# Nanobody replacements against sarcosine oxidase subunit SoxG

The target is sarcosine oxidase subunit SoxG from Paracoccaceae: MSEREFQGYVTIRQQSDHSMFTLRASLASSKVKAVLKTCLNVAVPKRGTYAQTGETLLAWMSPDELLIMVPKDAGGAAFAALEQALDGLHYLLADVSDARSRFTIEGGSAREVVAKLAPMDVSAAQFGVGSFARTRFAQVTGAIFVEQEDRLSLICFRSVQDYVFALLCGAAKPGSEVSAQS

The starting nanobody, numbered sequentially along its chain: EVQLVESGGGLVQAGDSLRLSCTASGRTISDLVVAWFRQAPGKEREFVSVIAPLLGITDYADSVRGRFSISADSAKNTVYLQMNSLKPEDTAVYYCAVSEALYNYRSRNPSRYEHWGQGTQVTVSS

Structure prediction before any mutation:
């Protein structure tokens, strides 16, 4: 059970409401694009972004890799539909739900908390709603994306989830606020 | 936009058969999840049957399994619900519904279906 919460000057929550897959395939392929639209009803996102329909999203990882997130209760059906529709194409689809952990950072200072940990510009001007990027969080790698102006998601490997949670809680500790500009 | 028109409802006796049709426009049904729901007076809408033609999958609510059969005719862009051995308990307005995401083929939740027909009344007298 990995559903943790910390109430600092922003709220840190561990989320388990989605299944996560990785798809390695040619993202320029019209056949791959059609499969994703038919199975998930989501278009392939541009570099540095994610696309979303309802609770299902596709995030751009690299020119040939997507992260797919679907509601947890739909994970088995989504994986099966994708495998059947991708049959005959060149691809690798993996269910990484048990290998990844996701945290949300929610509050007016959510970007400040992330800025303490990641070596990237997470200001609203540079990293708006719909943005997705791979980055480092202190000593480990992961990804961050902006769900709403005051809500960001962080994804890391499950093997480092306790380290990442501790980092987030430390960065959000009450009284540790450093900026009013964001 | 997907538009759905149901037909084939009516008044029948217990034990009779009816065939409902749901004709779609705007999208081909071969790429969609198409389901039938029904709503009896004073009751909540309930799942009846689903077909996902691309996946070769059909499913049924337990209350109709063995009596109802769902099928698709891609040439007419139409889904059929064959209802045999009708009972008074089958009396309801029957709705055709569509989801544009194939992963919903196992979902019996009406909120997962984006497009709905106007419904067709089926009345089974005893």
């Amino acid at each position: 059970m990995s559903e943790r919460e910390f109430q600092g000057y922003v709220t840190i929550r561990q989320q388990s409401d989605h299944s996560m897959f990785t798809l390695r395939a040619s993202l320029a392929s019209s056949k791959v694009k059609a499969v994703l639209k038919t199975c998930l009803n989501v278009a392939v996102p541009k570099r540095g972004t994610y696309a979303q329909t309802g609770e299902t999203l596709l995030a751009w990882m690299s020119p040939d890799e997507l992260l797919i997130m679907v509601p947890k209760d739909a994970g088995g059906a989504a994986f099966a539909a994708l495998e059947q529709a991708l049959d005959g194409l060149h691809y690798l689809l993996a269910d990484v739900s048990d290998a990844r952990s996701r945290f949300t950072i929610e509050g007016g200072s959510a970007r400040e908390v992330v800025a303490k940990l990641a070596p990237m510009d997470v200001s609203a001007a540079q990293f708006g709603v719909g943005s997705f990027a791979r980055t480092r969080f202190a000593q480990v790698t992961g990804a961050i994306f902006v769900e709403q102006e005051d809500r960001l998601s962080l994804i890391c490997f499950r093997s480092v989830q306790d380290y990442v949670f501790a980092l987030l809680c430390g960065a959000a500790k009450p009284g540790s606020e450093v900026s009013a500009q964001s | 936009e997907v538009q759905l028109v149901e037909s084939g409802g009516g008044l029948v006796q217990a034990g009779d058969s009816l065939r409902l049709s749901c004709t779609a426009s705007g999208r081909t049904i071969s790429d969609l999840v198409v389901a039938w729901f029904r709503q009896a007076p004073g009751k909540e809408r309930e799942f009846v049957s689903v077909i996902a033609p691309l996946l070769g999958i059909t499913d049924y609510a337990d209350s109709v399994r063995g009596r109802f059969s769902i099928s698709a005719d891609s040439a007419k862009n139409t889904v059929y619900l064959q209802m045999n051995s009708l009972k008074p308990e089958d009396t309801a307005v029957y709705y055709c519904a569509v989801s544009e995401a194939l992963y919903n083929y196992r979902s019996r939740n009406p909120s997962r279906y984006e497009h709905w027909g106007q419904g067709t009344q089926v009345t089974v007298s005893s």

All structures and outcomes here come from comparing computed models of the complex, and none has been measured.

1. What happens when the binder takes A101V and Y105V together? Both sit in CDR3, where A101 rests against target L40 and Y105 against target A77. The variant is predicted to be a much weaker binder than the starting design, which remains the current lead. The model cannot place it on the target reliably. Valine adds bulk at one position and removes an aromatic ring at the other, and this trial cannot separate the two effects.

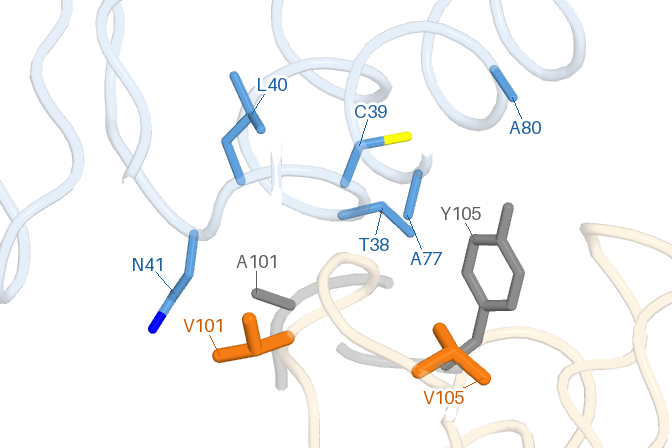
A101V and Y105V are shown near target T38, C39, L40, N41, A77 and A80, with old side chains gray, new ones orange and target residues blue. Throughout, dashed lines are the polar contacts of just the one model drawn; the text goes by what most predictions agree on, which may be fewer bonds.

2. How does L102W fare? Binder L102, in CDR3, lies against T38 and C39 of a target helix and forms backbone-to-backbone hydrogen bonds with them. The replacement is predicted to destabilize the complex severely and is dropped. No dependable binding arrangement emerges. With the two backbones so close, there may be too little room for tryptophan's rigid double ring.

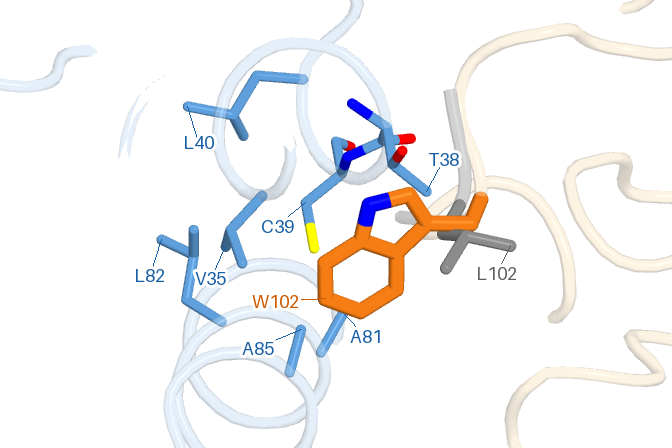
L102W is laid onto the earlier design's pose, with target residues including T38, C39, L40 and A81.

3. In CDR1, binder D31 only grazes target T38. What does D31L do? By the model, the variant is far less likely to bind, and the current lead stands. Its position on the target becomes uncertain. So faint a contact does not explain the result, though the aspartate may help shape its own loop.

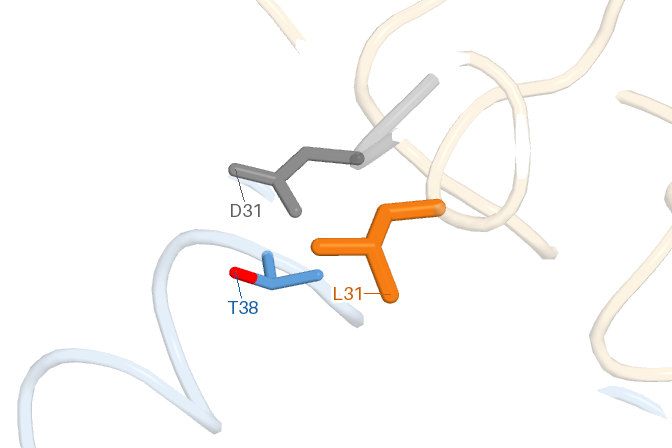
D31L is shown with target T38.

4. Binder L55, in CDR2, leans on A81 and Q84 of a target helix and makes a backbone hydrogen bond to Q84. What follows from L55M? This variant is expected to be a stronger binder and becomes the current lead. M55 still lies against A81 and Q84, although its hydrogen bond is gone, and binder L102 now reaches A81 too. Methionine's flexible, unbranched chain probably settles against the helix more easily than leucine's forked end.

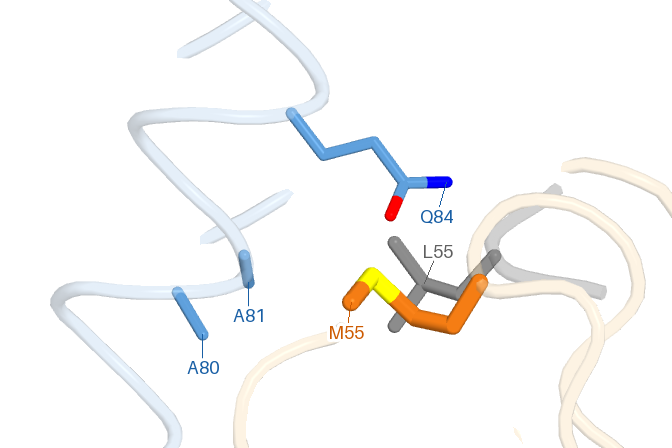
L55M is shown with target A80, A81 and Q84.

5. What is the effect of A101L, at the CDR3 alanine that touches target L40? It is predicted to diminish binding sharply, so A101 stays. The model finds no convincing way to dock the variant. Although leucine is a natural partner for another leucine, the earlier design may leave space for little more than a methyl group here. That would also fit trial 1, without proving that A101V contributed there.

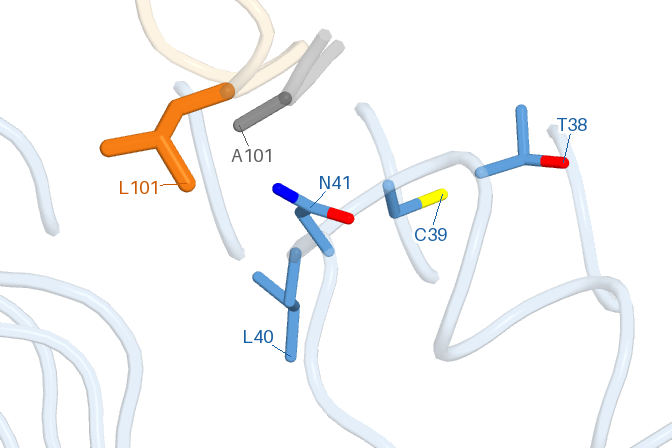
A101L is shown with target T38, C39, L40 and N41.

6. Binder Y103, in CDR3, nestles against target L40, A74 and A78, hydrogen-bonds to T56, and pairs its backbone with that of C39. How does Y103L compare with the current lead? The variant is expected to be a far weaker binder and is set aside. It has no trustworthy modelled position. Leucine suits nonpolar surroundings, but its short, branched shape may fail to fill the space that tyrosine occupies.

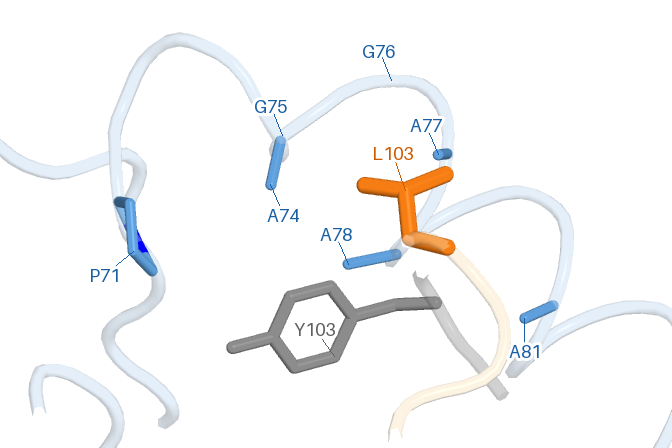
Y103L is overlaid on the earlier design's pose, with target residues including P71, A74, A77 and A78.

7. What comes of M55Y, where the binder's CDR2 methionine meets target A81 and Q84? A large loss of complex stability is predicted, and M55 is retained. The model no longer settles on a binding geometry. Leucine and methionine are both accommodated here, which suggests that this stretch of helix suits an aliphatic chain better than a broad, stiff ring.

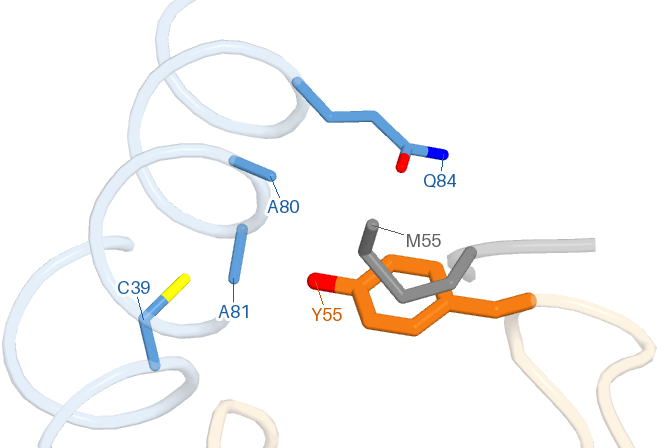
M55Y is shown with target C39, A80, A81 and Q84.

8. How does Y103M turn out? The binder tyrosine being replaced touches target L40, A74 and A78, with hydrogen bonds to T56 and the C39 backbone. The replacement is predicted to boost binding and joins L55M in the current lead. M103 keeps the backbone bond to C39 and the contacts with L40 and A78, and fits against T56 and V70 on the target's strands. The T56 hydrogen bond and the A74 contact disappear, as does binder L102's contact with A81. Methionine can probably thread into a nonpolar recess that leucine fills poorly, and that fit seems to outweigh the losses.

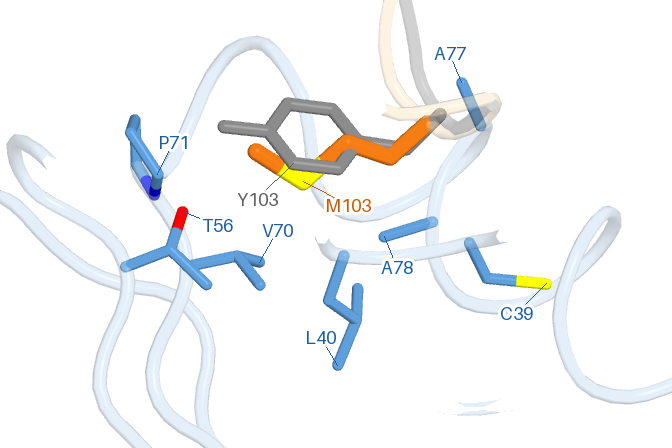
Y103M is shown with target residues including C39, L40, T56, V70 and A78.

9. Binder Y105, in CDR3, covers A77 on a target helix. What does Y105L bring? The model makes this variant much less likely to bind, and it is not kept. L105 has no lasting contact with the target. A small alanine leaves a flat patch of helix exposed, which tyrosine's ring can plausibly cover while leucine falls short.

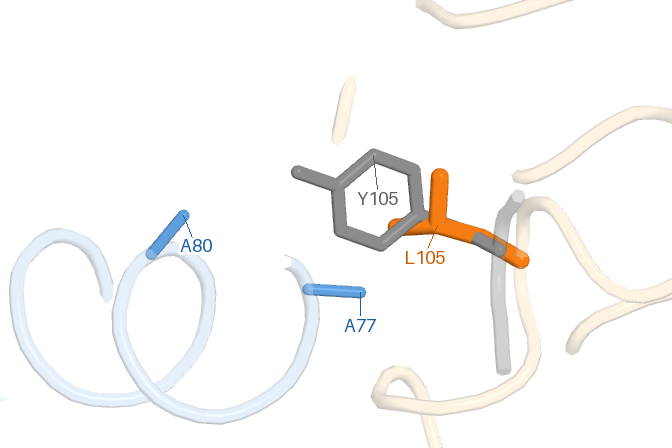
L105 and the tyrosine it replaces are shown for Y105L, with target A77 and A80.

10. What about Y105V on its own, again replacing the binder ring that lies on target A77? Binding is predicted to diminish greatly, leaving the current lead unchanged. The variant cannot be placed with confidence. Valine is shorter than leucine and presumably no better at covering the patch. This replacement could account for trial 1 by itself, although the surrounding design has since changed.

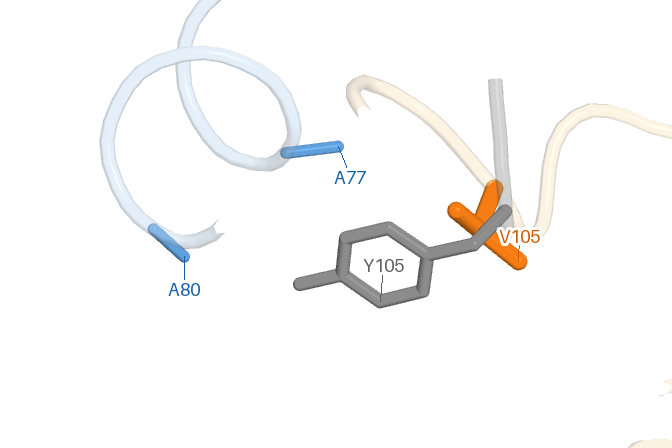
Y105V is laid onto the earlier design's pose, with target A77 and A80.

11. How does the complex respond to L102H, at the binder leucine that touches target T38 and C39 and bonds to their backbone? The replacement is predicted to destabilize it heavily, so L102 remains. The model offers no reliable arrangement of the partners. Histidine is much smaller than tryptophan, so size alone is an unlikely explanation. A flat, polar ring may be a poor substitute for leucine's nonpolar branches.

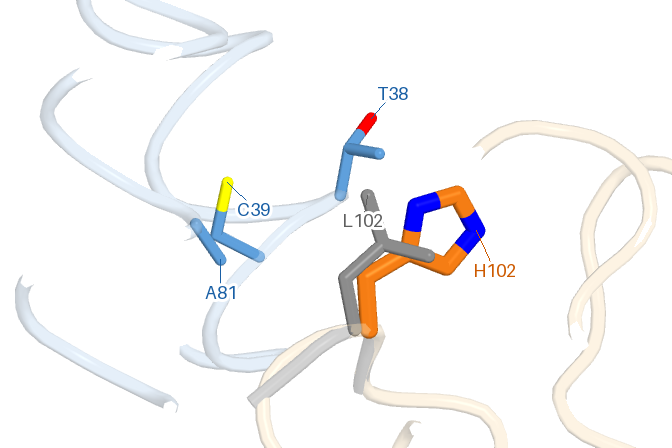
L102H is shown with target T38, C39 and A81.

12. In the binder's CDR3, E100 brushes target K37, T38 and N41, while E114 just reaches N41. What do E100L and E114D do together? The pair is predicted to stabilize the complex, and both replacements enter the current lead. L100 now rests against N41, in a target loop, while D114 makes no persistent contact. Trading a loosely engaged charge for a close-fitting nonpolar chain could explain the gain, but neither replacement is tested alone, so neither can be given the credit.

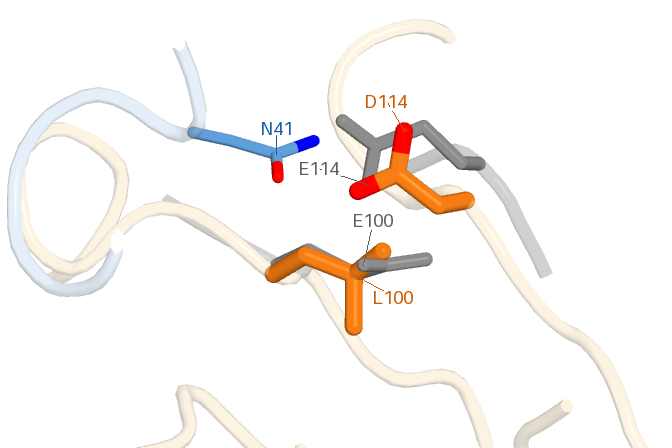
E100L and E114D are shown with target N41.

13. Binder V33, in CDR1, has no regular contact with the target. What is the result of V33L? A much weaker binder is expected, and valine stays. The model loses any clear placement of the nanobody. Target contacts offer no explanation, but the extra bulk might disturb the way the binding loops sit against one another.

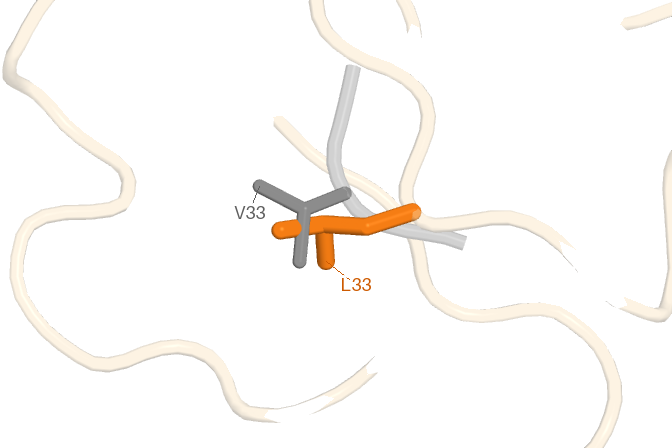
V33L is shown, with no target residue close enough to be drawn.

14. What does Y105R do in place of the binder tyrosine over target A77? The variant is far less likely to bind, by the model, and is discarded. No credible docked structure results. Arginine has the length that leucine and valine lack, but it is flexible and charged, and alanine offers that charge no partner. Together, these variants point to a need for a broad, uncharged surface.

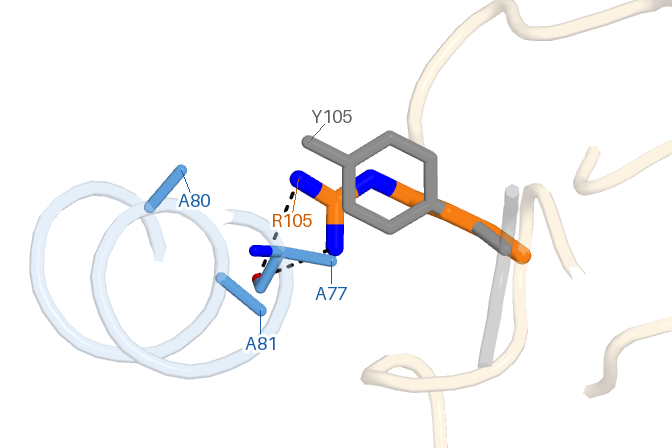
Y105R is shown with target A77, A80 and A81.

15. Neither S30 in the binder's CDR1 nor N109 in its CDR3 touches the target consistently. How do S30E and N109R fare as a pair? Predicted binding is essentially unchanged, and neither is carried forward. E30 remains out of contact, while R109 forms a salt bridge with target D73. The new bridge may add little because binder R112 already pairs with D73 in the current lead, and because surface charges give up favorable contact with water to meet.

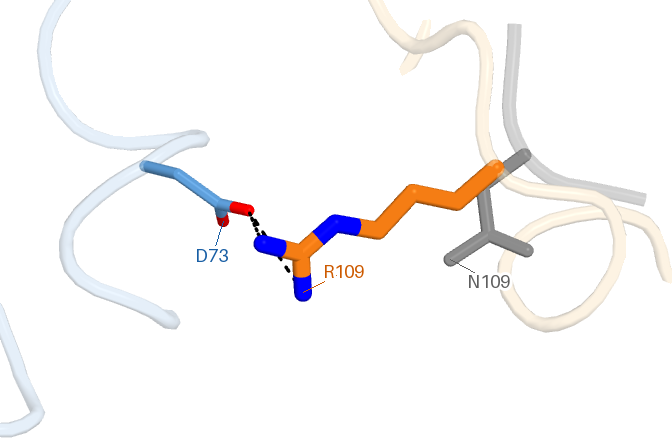
N109R is shown with target D73.

16. What happens with S30E alone, at that same non-contacting binder serine? The variant is expected to bind about as well as the current lead, which is kept. E30 also stays clear of the target, so its charge probably faces solvent. This suggests that trial 15 does not hide a gain from N109R cancelled by a penalty from S30E.

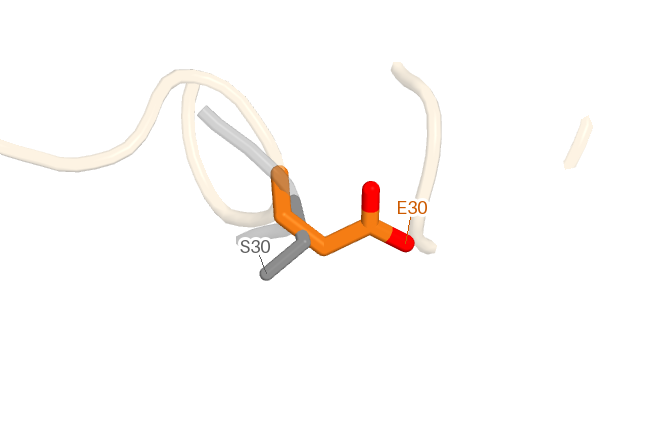
S30E is shown, with no target residue near enough to be drawn.

17. Binder L102 sits against target T38 and C39, bonded to their backbone, while R112, also in CDR3, touches target P71 and forms a salt bridge with D73. What follows from L102F with R112H? Together they are predicted to diminish binding drastically, and both are dropped. The model cannot say with confidence where the variant sits. Phenylalanine puts another ring at 102, and histidine is shorter than arginine and mostly uncharged, making it a poor partner for D73. Either replacement or both could be responsible.

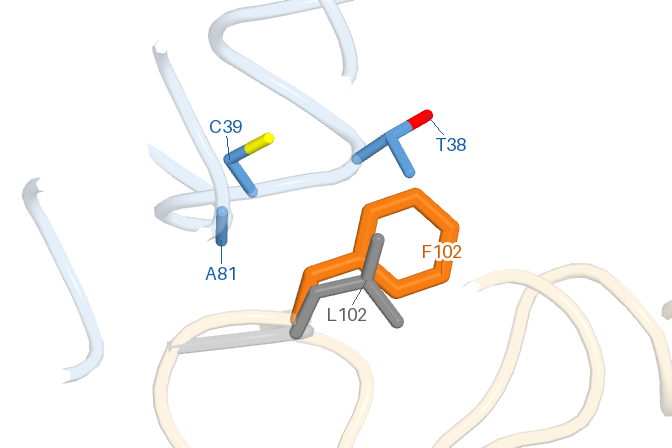
L102F is overlaid on the earlier design's pose, with target T38, C39 and A81.

18. How does L102Y compare, replacing the binder leucine that lies along target T38 and C39 and hydrogen-bonds to their backbone? It is predicted to destabilize the complex substantially, and the current lead holds. Y102 preserves the backbone bonds but no longer fits snugly against either residue, and binder M55 loses its contact with target A81. Backbone bonding alone therefore seems insufficient. As with the other rings tried here, the likely problem is a shape that cannot reproduce leucine's fit.

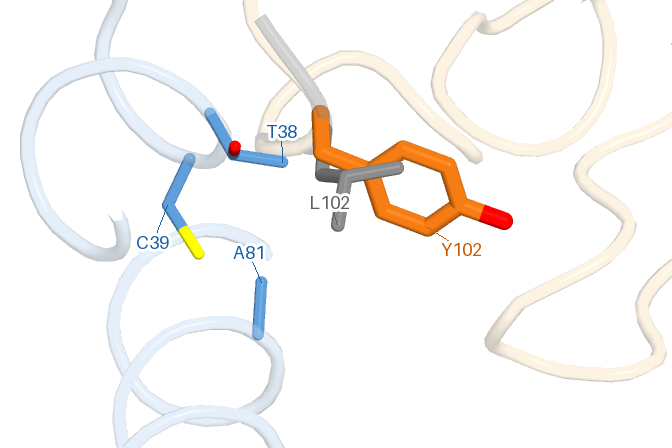
L102Y is shown with target T38, C39 and A81.

The best design overall comes from trial 12 and carries L55M, E100L, Y103M and E114D. It is expected to be a much stronger binder than the starting nanobody, although its modelled interface is only moderately confident.

Its sequence is: EVQLVESGGGLVQAGDSLRLSCTASGRTISDLVVAWFRQAPGKEREFVSVIAPLMGITDYADSVRGRFSISADSAKNTVYLQMNSLKPEDTAVYYCAVSLALMNYRSRNPSRYDHWGQGTQVTVSS

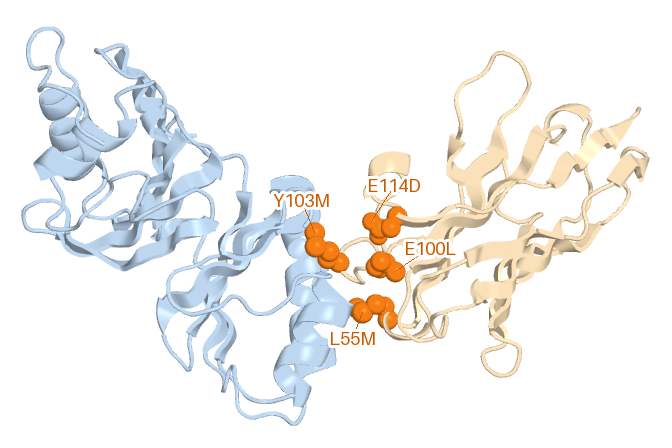
The whole final complex is shown with the target pale blue, the binder pale orange and the side chains that differ from the start as orange spheres.

For this target, the predictions favor a closely fitted, largely nonpolar CDR3, with binder positions 102 and 103 hydrogen-bonded to the target backbone at T38 and C39. They favor a small alanine at 101 against target L40, leucine at 102 against T38 and C39, and a flexible methionine at 103 among L40, T56, V70 and A78. Position 105 does best with tyrosine's broad ring over target A77.

Around this core, the preferred design has methionine at binder position 55 against target A81 and Q84, with neighboring L54 making a backbone hydrogen bond to Q84. Binder R112 touches target P71 and pairs with D73, though its contribution is never isolated. Binder L100 meets target N41 and is supported only in combination with D114.

The predictions argue against extra bulk at binder position 101, rings at 102, leucine at 103, tyrosine at 55, and smaller aliphatic or positively charged side chains at 105. They also favor leaving D31 and V33 in place, despite their having little or no target contact. Extra charge at 30, alone or with another salt bridge to target D73, brings no predicted benefit.